The starting design is a 93-residue minibinder, with four strands and two helices, that lies against a putative endonuclease from Bacteroidota. All structures and binding effects described here are model predictions, and none is an experimental finding.

Target sequence: MKTLGTHNYYVYILTNKNKTVLYTGITNDLKGRLFWHINPESHTNHFTYKYKCFFLIYYEFFQDVDQAIAREKQIKGYSRMKKENLINNINPNWDFWNDKIE

Starting binder sequence: QPLSFLELLKARGGDLFFDAGELLLAEDPDDPNEHRRYMLSMKYKGKIYTAEFEIIKGNYSYVVLDEKGKEDEEVKKKQKKAIESFIELEKNN

Computed backbone of the complex, before any changes:
Amino acid sequence: MKTLGTHNYYVYILTNKNKTVLYTGITNDLKGRLFWHINPESHTNHFTYKYKCFFLIYYEFFQDVDQAIAREKQIKGYSRMKKENLINNINPNWDFWNDKIE
Amino acid sequence: QPLSFLELLKARGGDLFFDAGELLLAEDPDDPNEHRRYMLSMKYKGKIYTAEFEIIKGNYSYVVLDEKGKEDEEVKKKQKKAIESFIELEKNN
């Protein structure tokens, strides 16, 4: 029996414009989640909107949900500095990647 | 052996869309520890709901918000076990 379909799991990091707040998340629909974060009409009281944490600066893609969960747990345990080191390794300019995941 | 948050969501009737995350705030000069806030978003009956919670000294408090950011006590009651199981996993992480 062959494995069918695509498993789409993302561990990702968002920041605000001033790059002072970090949101580490795991989702099965990154594109939909990014749209949700930036739509101000529906959710002005949520934490990510409150802190303007809209900008994708890091992600890792997984087909295996257990690997995605393990990685997200690992990253959540990181200090601020260790999260910044992780980001700097592949996105040293902290460019906003929202349009890359089309 | 703890269940994954995906297993907890599916066991409680959650939809395929989900998101969970940790908001790390800048350090407070009066409190040198990093401040963390947590979110769990899930689709329930075609709509997105978000539990927002904090964990302080092993205790937690949370609200469940609809898509407009309004508290929804009915969904909070119906999803209580799933949400609190997820919070317990976060406490032990």

The binder's first strand pairs with a target strand, with backbone hydrogen bonds running from binder A20, E22 and L24 to target I26, T24 and L22. Along this strand, binder D19 forms a salt bridge with target R33, and binder L23 sits among target V21, Y23, Y51 and C53. The first helix leans against target I26, V65 and I69, while the other strands cover target W36, H46 and F47. The binder's C-terminal end reaches target K73 and K76. This design is the first running best.

## Design 1: S41D

S41D, in the binder's second strand, is predicted to be harmful. The serine only grazes target R33, and although an aspartate might seem a natural partner for that arginine, the variant cannot be placed reliably on the target. One possible reason is that a carboxylate is costly to strip of water at this spot.

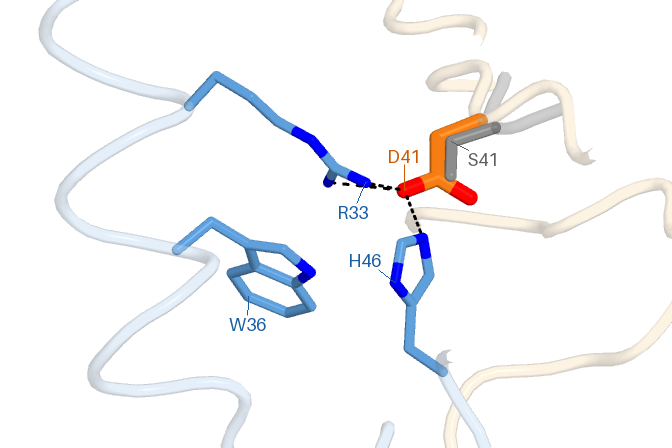
Binder mutation S41D, with the old side chain in gray, the new one in orange, and target R33, W36 and H46 in blue. Here and below, any dashes link polar atoms that lie close in one sampled model; the text goes by what most predictions agree on, which may be fewer bonds.

## Design 2: G21N

In the middle of the first strand, G21N is predicted to diminish binding. The glycine hydrogen-bonds through its backbone to target Y23, whereas the asparagine variant has no dependable binding position. Glycine lets two chains approach closely, so an added side chain may crowd the paired strands.

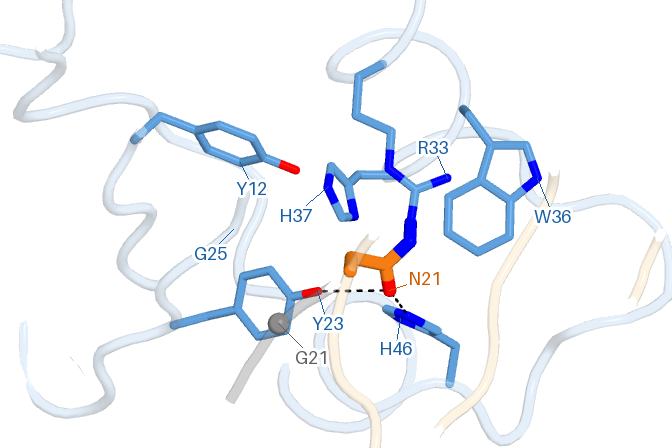
G21N with target residues including Y12, Y23, R33 and W36.

## Design 3: F17K

F17K, in the loop leading into the first strand, is inferior by the score. The phenylalanine brushes target N28, D29 and R33, and with lysine the arrangement of the complex becomes uncertain. Losing the ring or bringing positive charge near target R33 could each contribute.

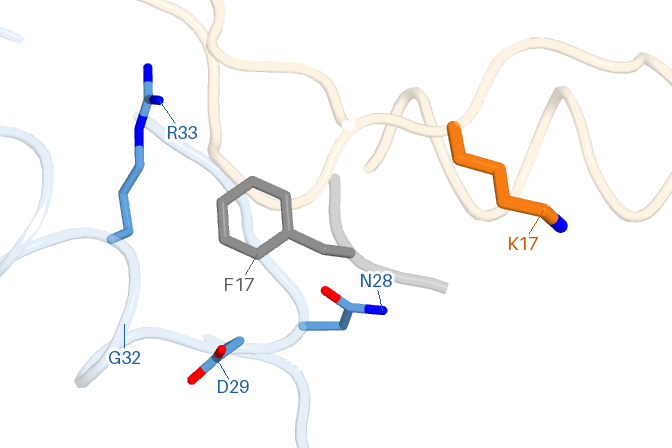
F17K, overlaid on the earlier design's pose, beside target N28, D29, G32 and R33.

## Design 4: F5D and L6G

Together, the first-helix mutations F5D and L6G are predicted to be damaging. Binder F5 rests against target I26 and I69, and binder L6 against target V65 and I69. The variant yields no trustworthy complex. A charged aspartate and a glycine are probably poor cover for this hydrophobic patch, and glycine may also loosen the helix, but the two effects cannot be separated.

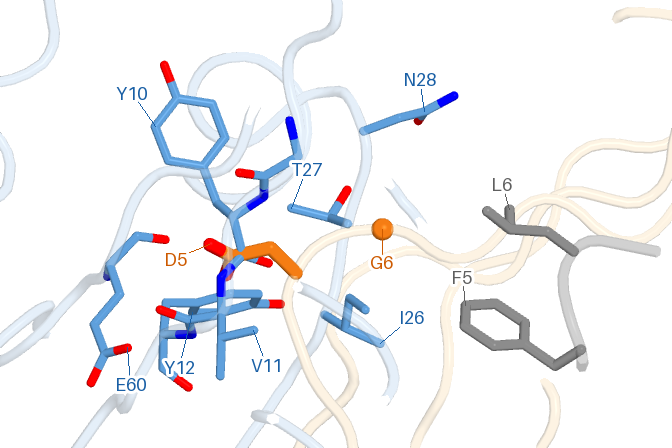
F5D and L6G, overlaid on the earlier design's pose, with target residues including Y9, I26, T27 and N28.

## Design 5: F17I and E52V

Combining F17I in the loop with E52V in the third strand is predicted to be harmful. Binder F17 has only light contact with target N28, D29 and R33, while binder E52 lies against target H46 and F47 and hydrogen-bonds to the F47 backbone. Valine's side chain cannot make that bond. The variant's placement is unresolved, however, and either mutation could be responsible. The starting design remains the running best.

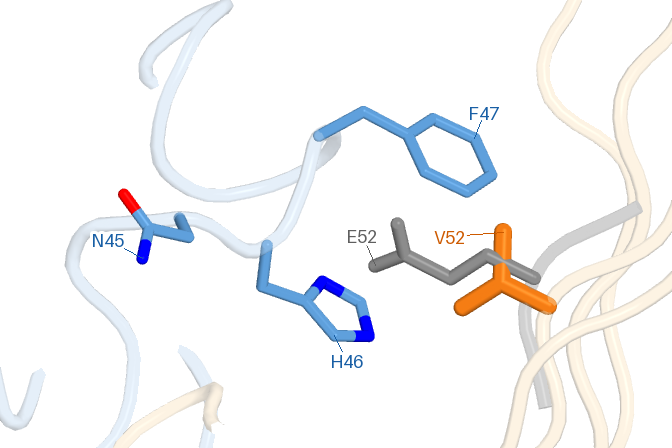
E52V next to target N45, H46 and F47.

## Design 6: A26P and M39S

A26P, in the loop after the first strand, and M39S, in the second strand, are together predicted to boost binding greatly. The proline settles against target T20, which the alanine only skims. The serine keeps the methionine's contact with target Y23 but gives up target F47 and T48. Binder L23 now meets target F47 and leaves C53, while binder E22 loses its contacts with target K76 and K83.

Proline may stiffen the loop, and the smaller serine may let the surfaces fit more closely, though neither is tested alone. Both mutations are carried forward in the new running best.

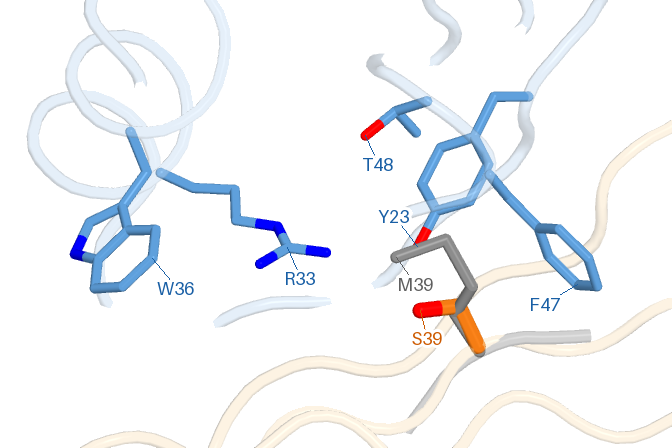
M39S among target Y23, R33, W36, F47 and T48.

## Design 7: L16E

The loop mutation L16E is predicted to be advantageous. In the running best the leucine has no consistent partner, whereas the glutamate makes a backbone hydrogen bond to target N28. Binder E22 also regains target K76, and binder S41 replaces I48 against target W36. Since the new bond uses the backbone, the benefit may come from how a polar residue positions the loop. L16E joins the running best.

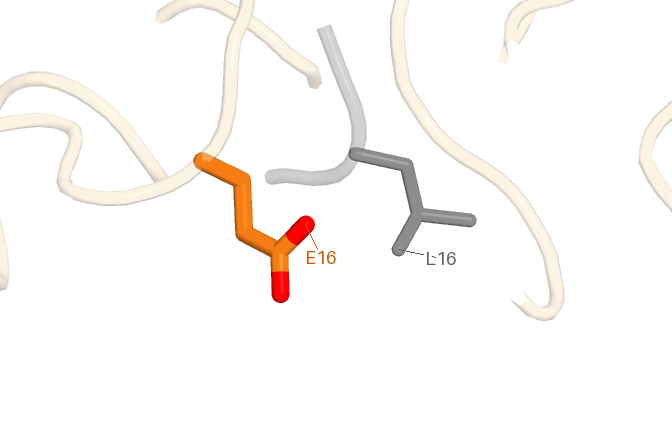
L16E, with the old binder overlaid on the new pose and no target residue near enough to draw.

## Design 8: P26Y

Replacing the loop proline through P26Y is predicted to diminish binding. The proline sits against target T20 and V21, but the tyrosine finds no lasting contact, and neighboring binder L25 loses target V21. A compact, rigid residue appears to hold this loop in place better than a large aromatic one, and P26 stays.

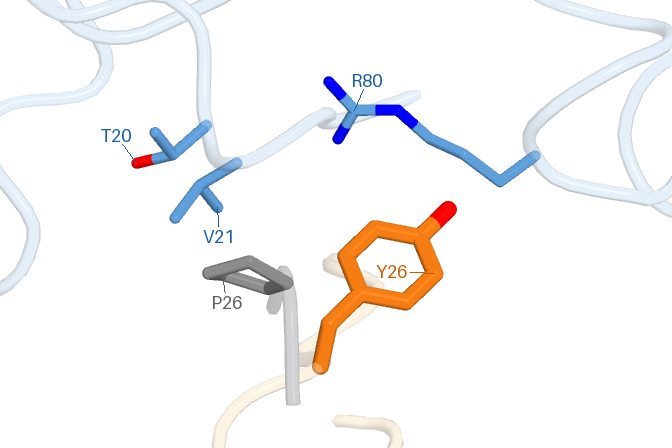
P26Y with target T20, V21 and R80.

## Design 9: L25V and E54F

The design with L25V in the same loop and E54F in the third strand is far inferior by the score. Binder L25 spans target V21 and Y51, while the shorter valine reaches only Y51, and binder P26 also slips off V21. Binder E54 is at the fringe of target F47, and the phenylalanine establishes no stable contact. Uncovering target V21 is a plausible cost, but E54F may share the responsibility. Neither is kept.

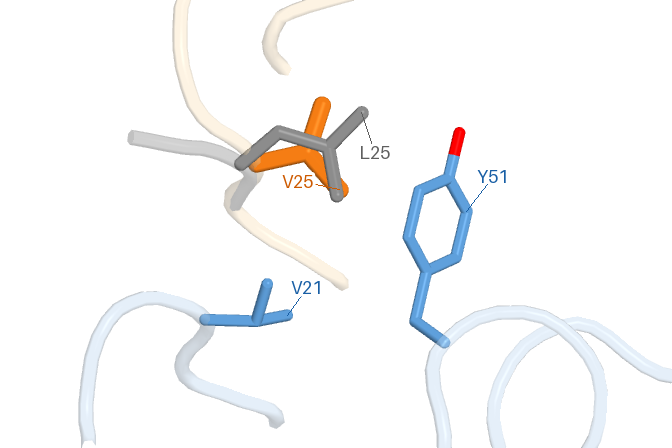
L25V beside target V21 and Y51.

## Design 10: G14K

G14K, in the loop after the first helix, is predicted to be harmless, with no clear gain. The glycine's backbone hydrogen bond to target N28 gives way to contact between the lysine and target H7. The exchange seems roughly even, and the running best keeps its glycine.

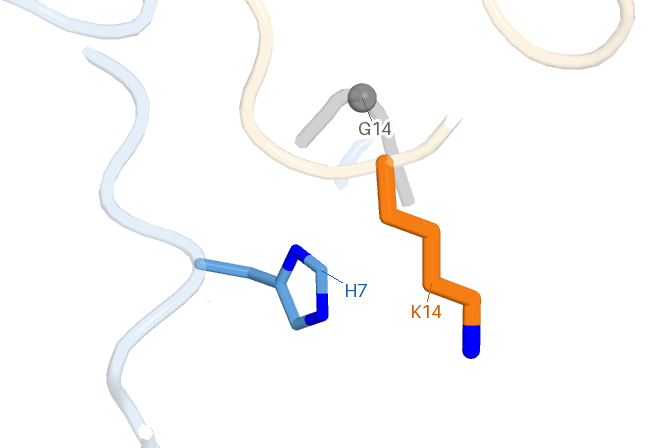
G14K near target H7, with the old binder overlaid on the new pose.

## Design 11: L24E

At the end of the first strand, L24E is predicted to be tolerated, leaving the design about level with the running best. Glutamate preserves the backbone pairing with target L22 and the contact with target R80, and adds salt bridges to target R80 and K83. Exposed salt bridges often do little more than repay the cost of displacing water, and binder P26 also loses target V21, which together may explain the lack of gain. The mutation is not carried forward.

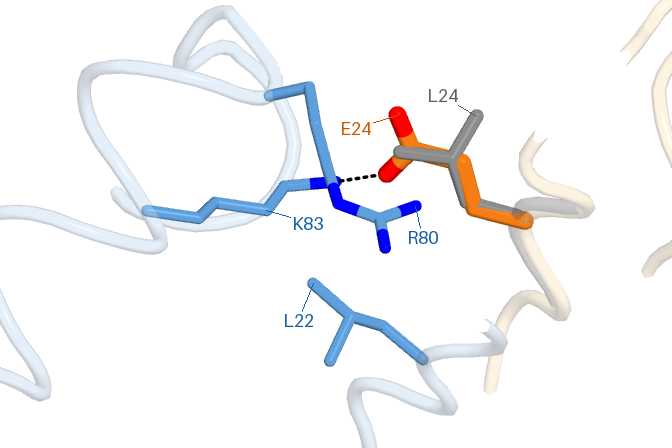
L24E with target L22, R80 and K83.

## Design 12: D66L

D66L, in the binder loop after the fourth strand, is predicted to be harmful. The aspartate lightly meets target H46, and the leucine has no regular partner. Binder S39 gains hydrogen bonds to target Y23 and H46, but binder T50, S41 and P26 lose target H46, W36 and V21, respectively. These scattered shifts suggest an indirect effect, perhaps through the shape of the loop. The aspartate stays.

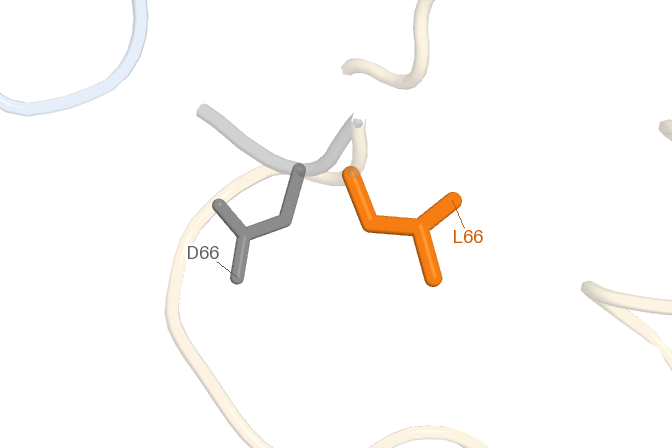
Binder mutation D66L, with no target residue within drawing range.

## Design 13: F53I

In the third strand, F53I is predicted to be helpful. Both side chains make only marginal contact with target F47, and nothing else changes at the interface, so the contacts do not explain the improvement. F53I enters the running best alongside L16E, A26P and M39S.

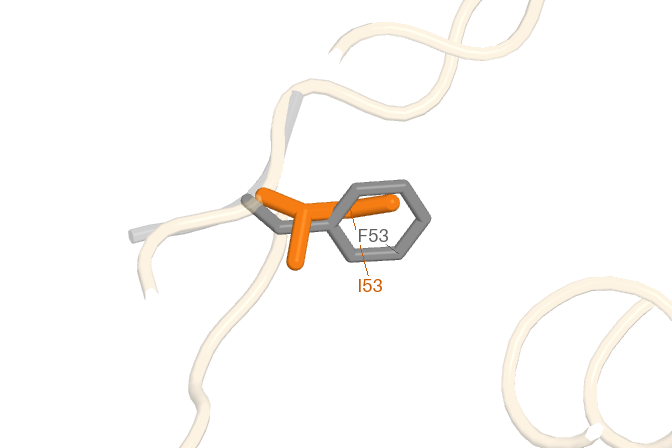
F53I, with no target residue close enough to show.

## Design 14: D30Q

D30Q, in the loop between the first two strands, is predicted to diminish binding sharply. The aspartate just reaches target S79 and R80, and the glutamine holds no persistent contact. So slight a contact hardly accounts for the size of the loss, although the negative charge may attract target R80 from a distance or support the loop's shape. D30 is retained.

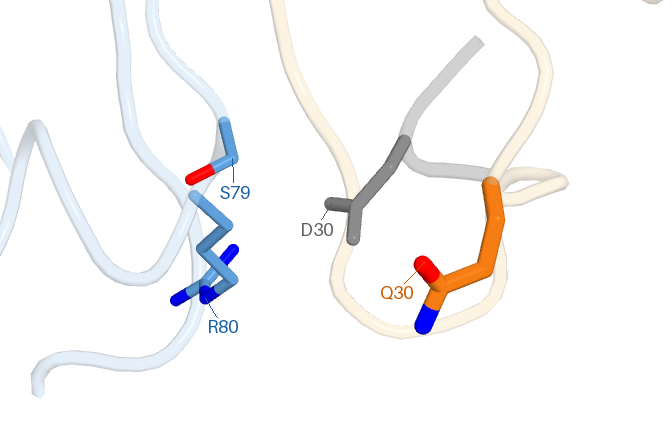
D30Q near target S79 and R80.

## Design 15: E22S and L23K

The adjacent first-strand mutations E22S and L23K are predicted to be severely damaging. Binder E22 pairs with the backbone of target T24, lies along target K76 and forms a salt bridge with target K83. Binder L23 nestles among target V21, Y23, F47 and Y51. No reliable bound arrangement emerges for the variant. It removes a complementary charge and would put lysine into a hydrophobic cluster, and either change could be costly.

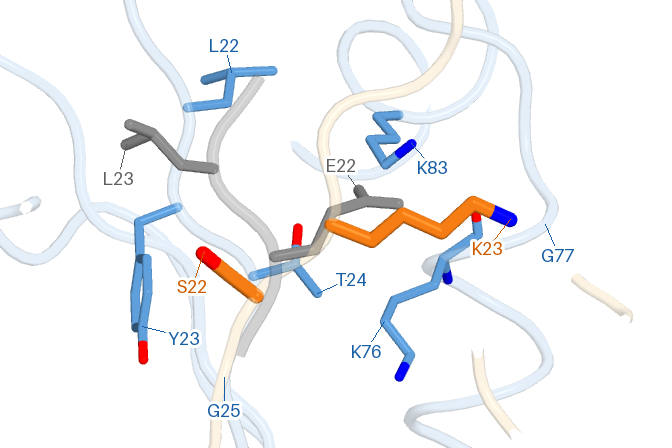
E22S and L23K, overlaid on the earlier design's pose, with target residues including Y23, T24, K76 and K83.

## Design 16: D19N and E52D

Pairing D19N in the first strand with E52D in the third gives a design that is inferior by the score. The asparagine keeps the hydrogen bonds to target Y12 and Y23 but lacks the salt bridge to target R33. The shorter acid at binder position 52 still bonds to the backbone of target F47, while trading target H46 for T48. Binder F18 also loses target I26. The missing salt bridge is a reasonable suspect, but it is not isolated, and both mutations are dropped.

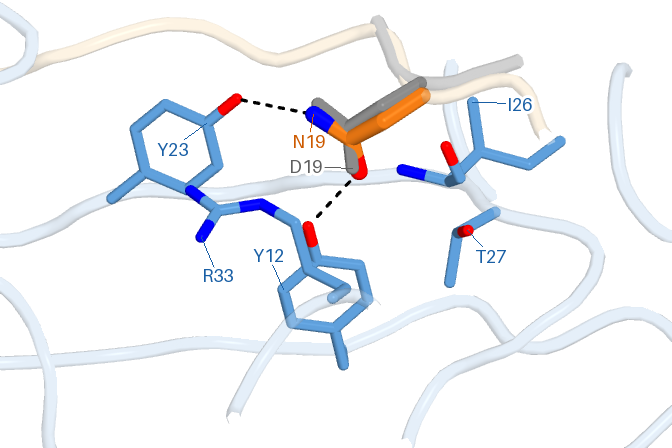
D19N among target Y12, Y23, I26, T27 and R33.

## Design 17: G14L

The loop mutation G14L is predicted to be very harmful. The glycine's backbone bonds to target N28, and with leucine the binder cannot be positioned with any certainty. Because lysine is tolerated here even without that bond, neither bulk nor a strict need for glycine explains the result. The site may accept a flexible, polar side chain more readily than a branched, hydrophobic one.

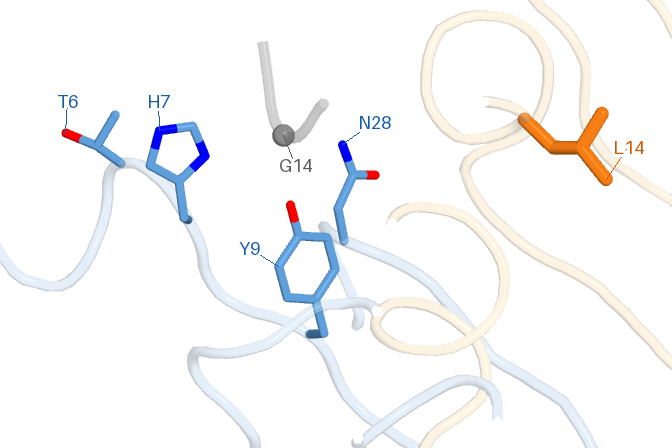
G14L, overlaid on the earlier design's pose, beside target T6, H7, Y9 and N28.

## Design 18: L23W

L23W, in the first strand, is predicted to be tolerated, with little net change. Tryptophan keeps the leucine's contacts with target V21, Y23 and F47, and exchanges target Y51 for T48 and C53. Elsewhere gains and losses are mixed, with binder I48 gaining target W36 and binder F18 losing target I26, among others. The cluster seems to accommodate a larger hydrophobic residue without rewarding it, and leucine remains in the running best.

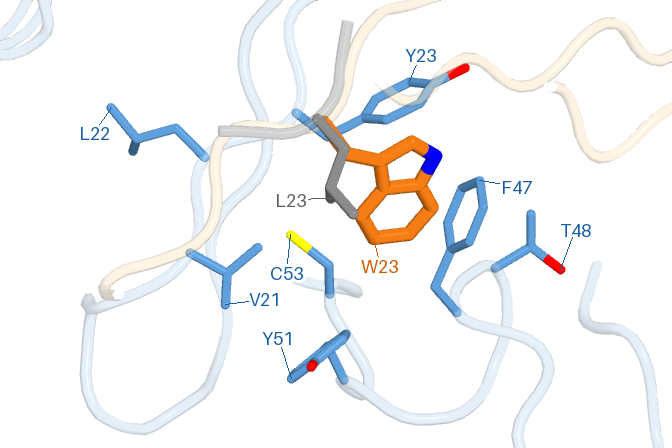
L23W with target residues including V21, Y23, F47, Y51 and C53.

## Design 19: G21F and K68Y

G21F in the first strand, with K68Y in the loop after the fourth, is predicted to diminish binding greatly. The phenylalanine presses against target Y23, R33, H37 and T48, but the hydrogen bonds to target Y23 from binder G21 and D19 disappear, as does the one from binder G14 to target N28. Binder position 68 stays peripheral, near target E41, with either side chain. Given the result for G21N, crowding at position 21 is the likelier cause, although K68Y is not tested alone. Neither is kept.

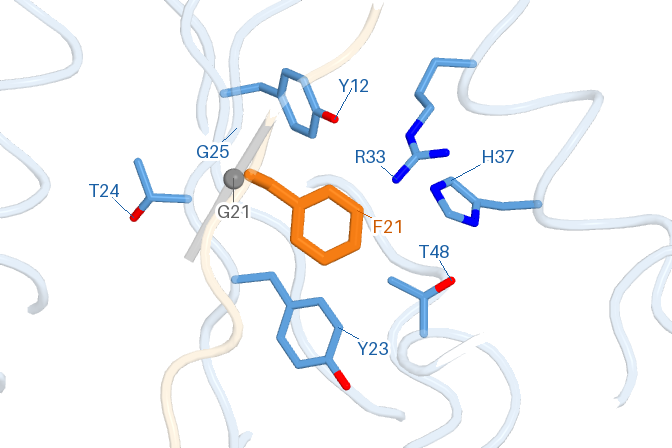
G21F with target residues including Y23, R33, H37 and T48.

## The final design and what the target favors

The overall best is design 13, which carries L16E, A26P, M39S and F53I. It is far superior to the start by the score, and its interface is modelled with confidence.

Final binder sequence: QPLSFLELLKARGGDEFFDAGELLLPEDPDDPNEHRRYSLSMKYKGKIYTAEIEIIKGNYSYVVLDEKGKEDEEVKKKQKKAIESFIELEKNN

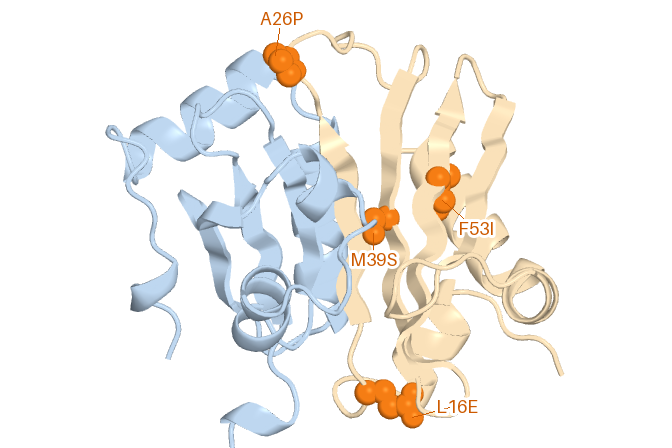
The whole final complex, with the target in pale blue, the binder in pale orange and the side chains that differ from the start as orange spheres.

The predictions favor a binder strand that pairs with target L22 through I26. On that strand they favor glycine at 21 and a hydrophobic residue, leucine or tryptophan, at 23 against target V21, Y23 and F47. Acids at binder 19 and 22 complement target R33 and K83, though both are changed only in double mutants. Binder position 24 accepts leucine or glutamate.

Around the strand, the favored binder has L25 and P26 over target T20, V21 and Y51, a small S39 beside target Y23, and E52 against target H46 and F47, with much of that support again coming from paired mutations. Single mutations favor binder E16, F17, D30, S41, I53 and D66 over the alternatives tried, so a residue with little direct contact is not necessarily free to change.

The predictions argue against adding a side chain at binder 21, placing leucine at 14 or tyrosine at 26, and stripping the first helix of its hydrophobic face. A charge in the hydrophobic cluster around binder 23 is probably also best avoided.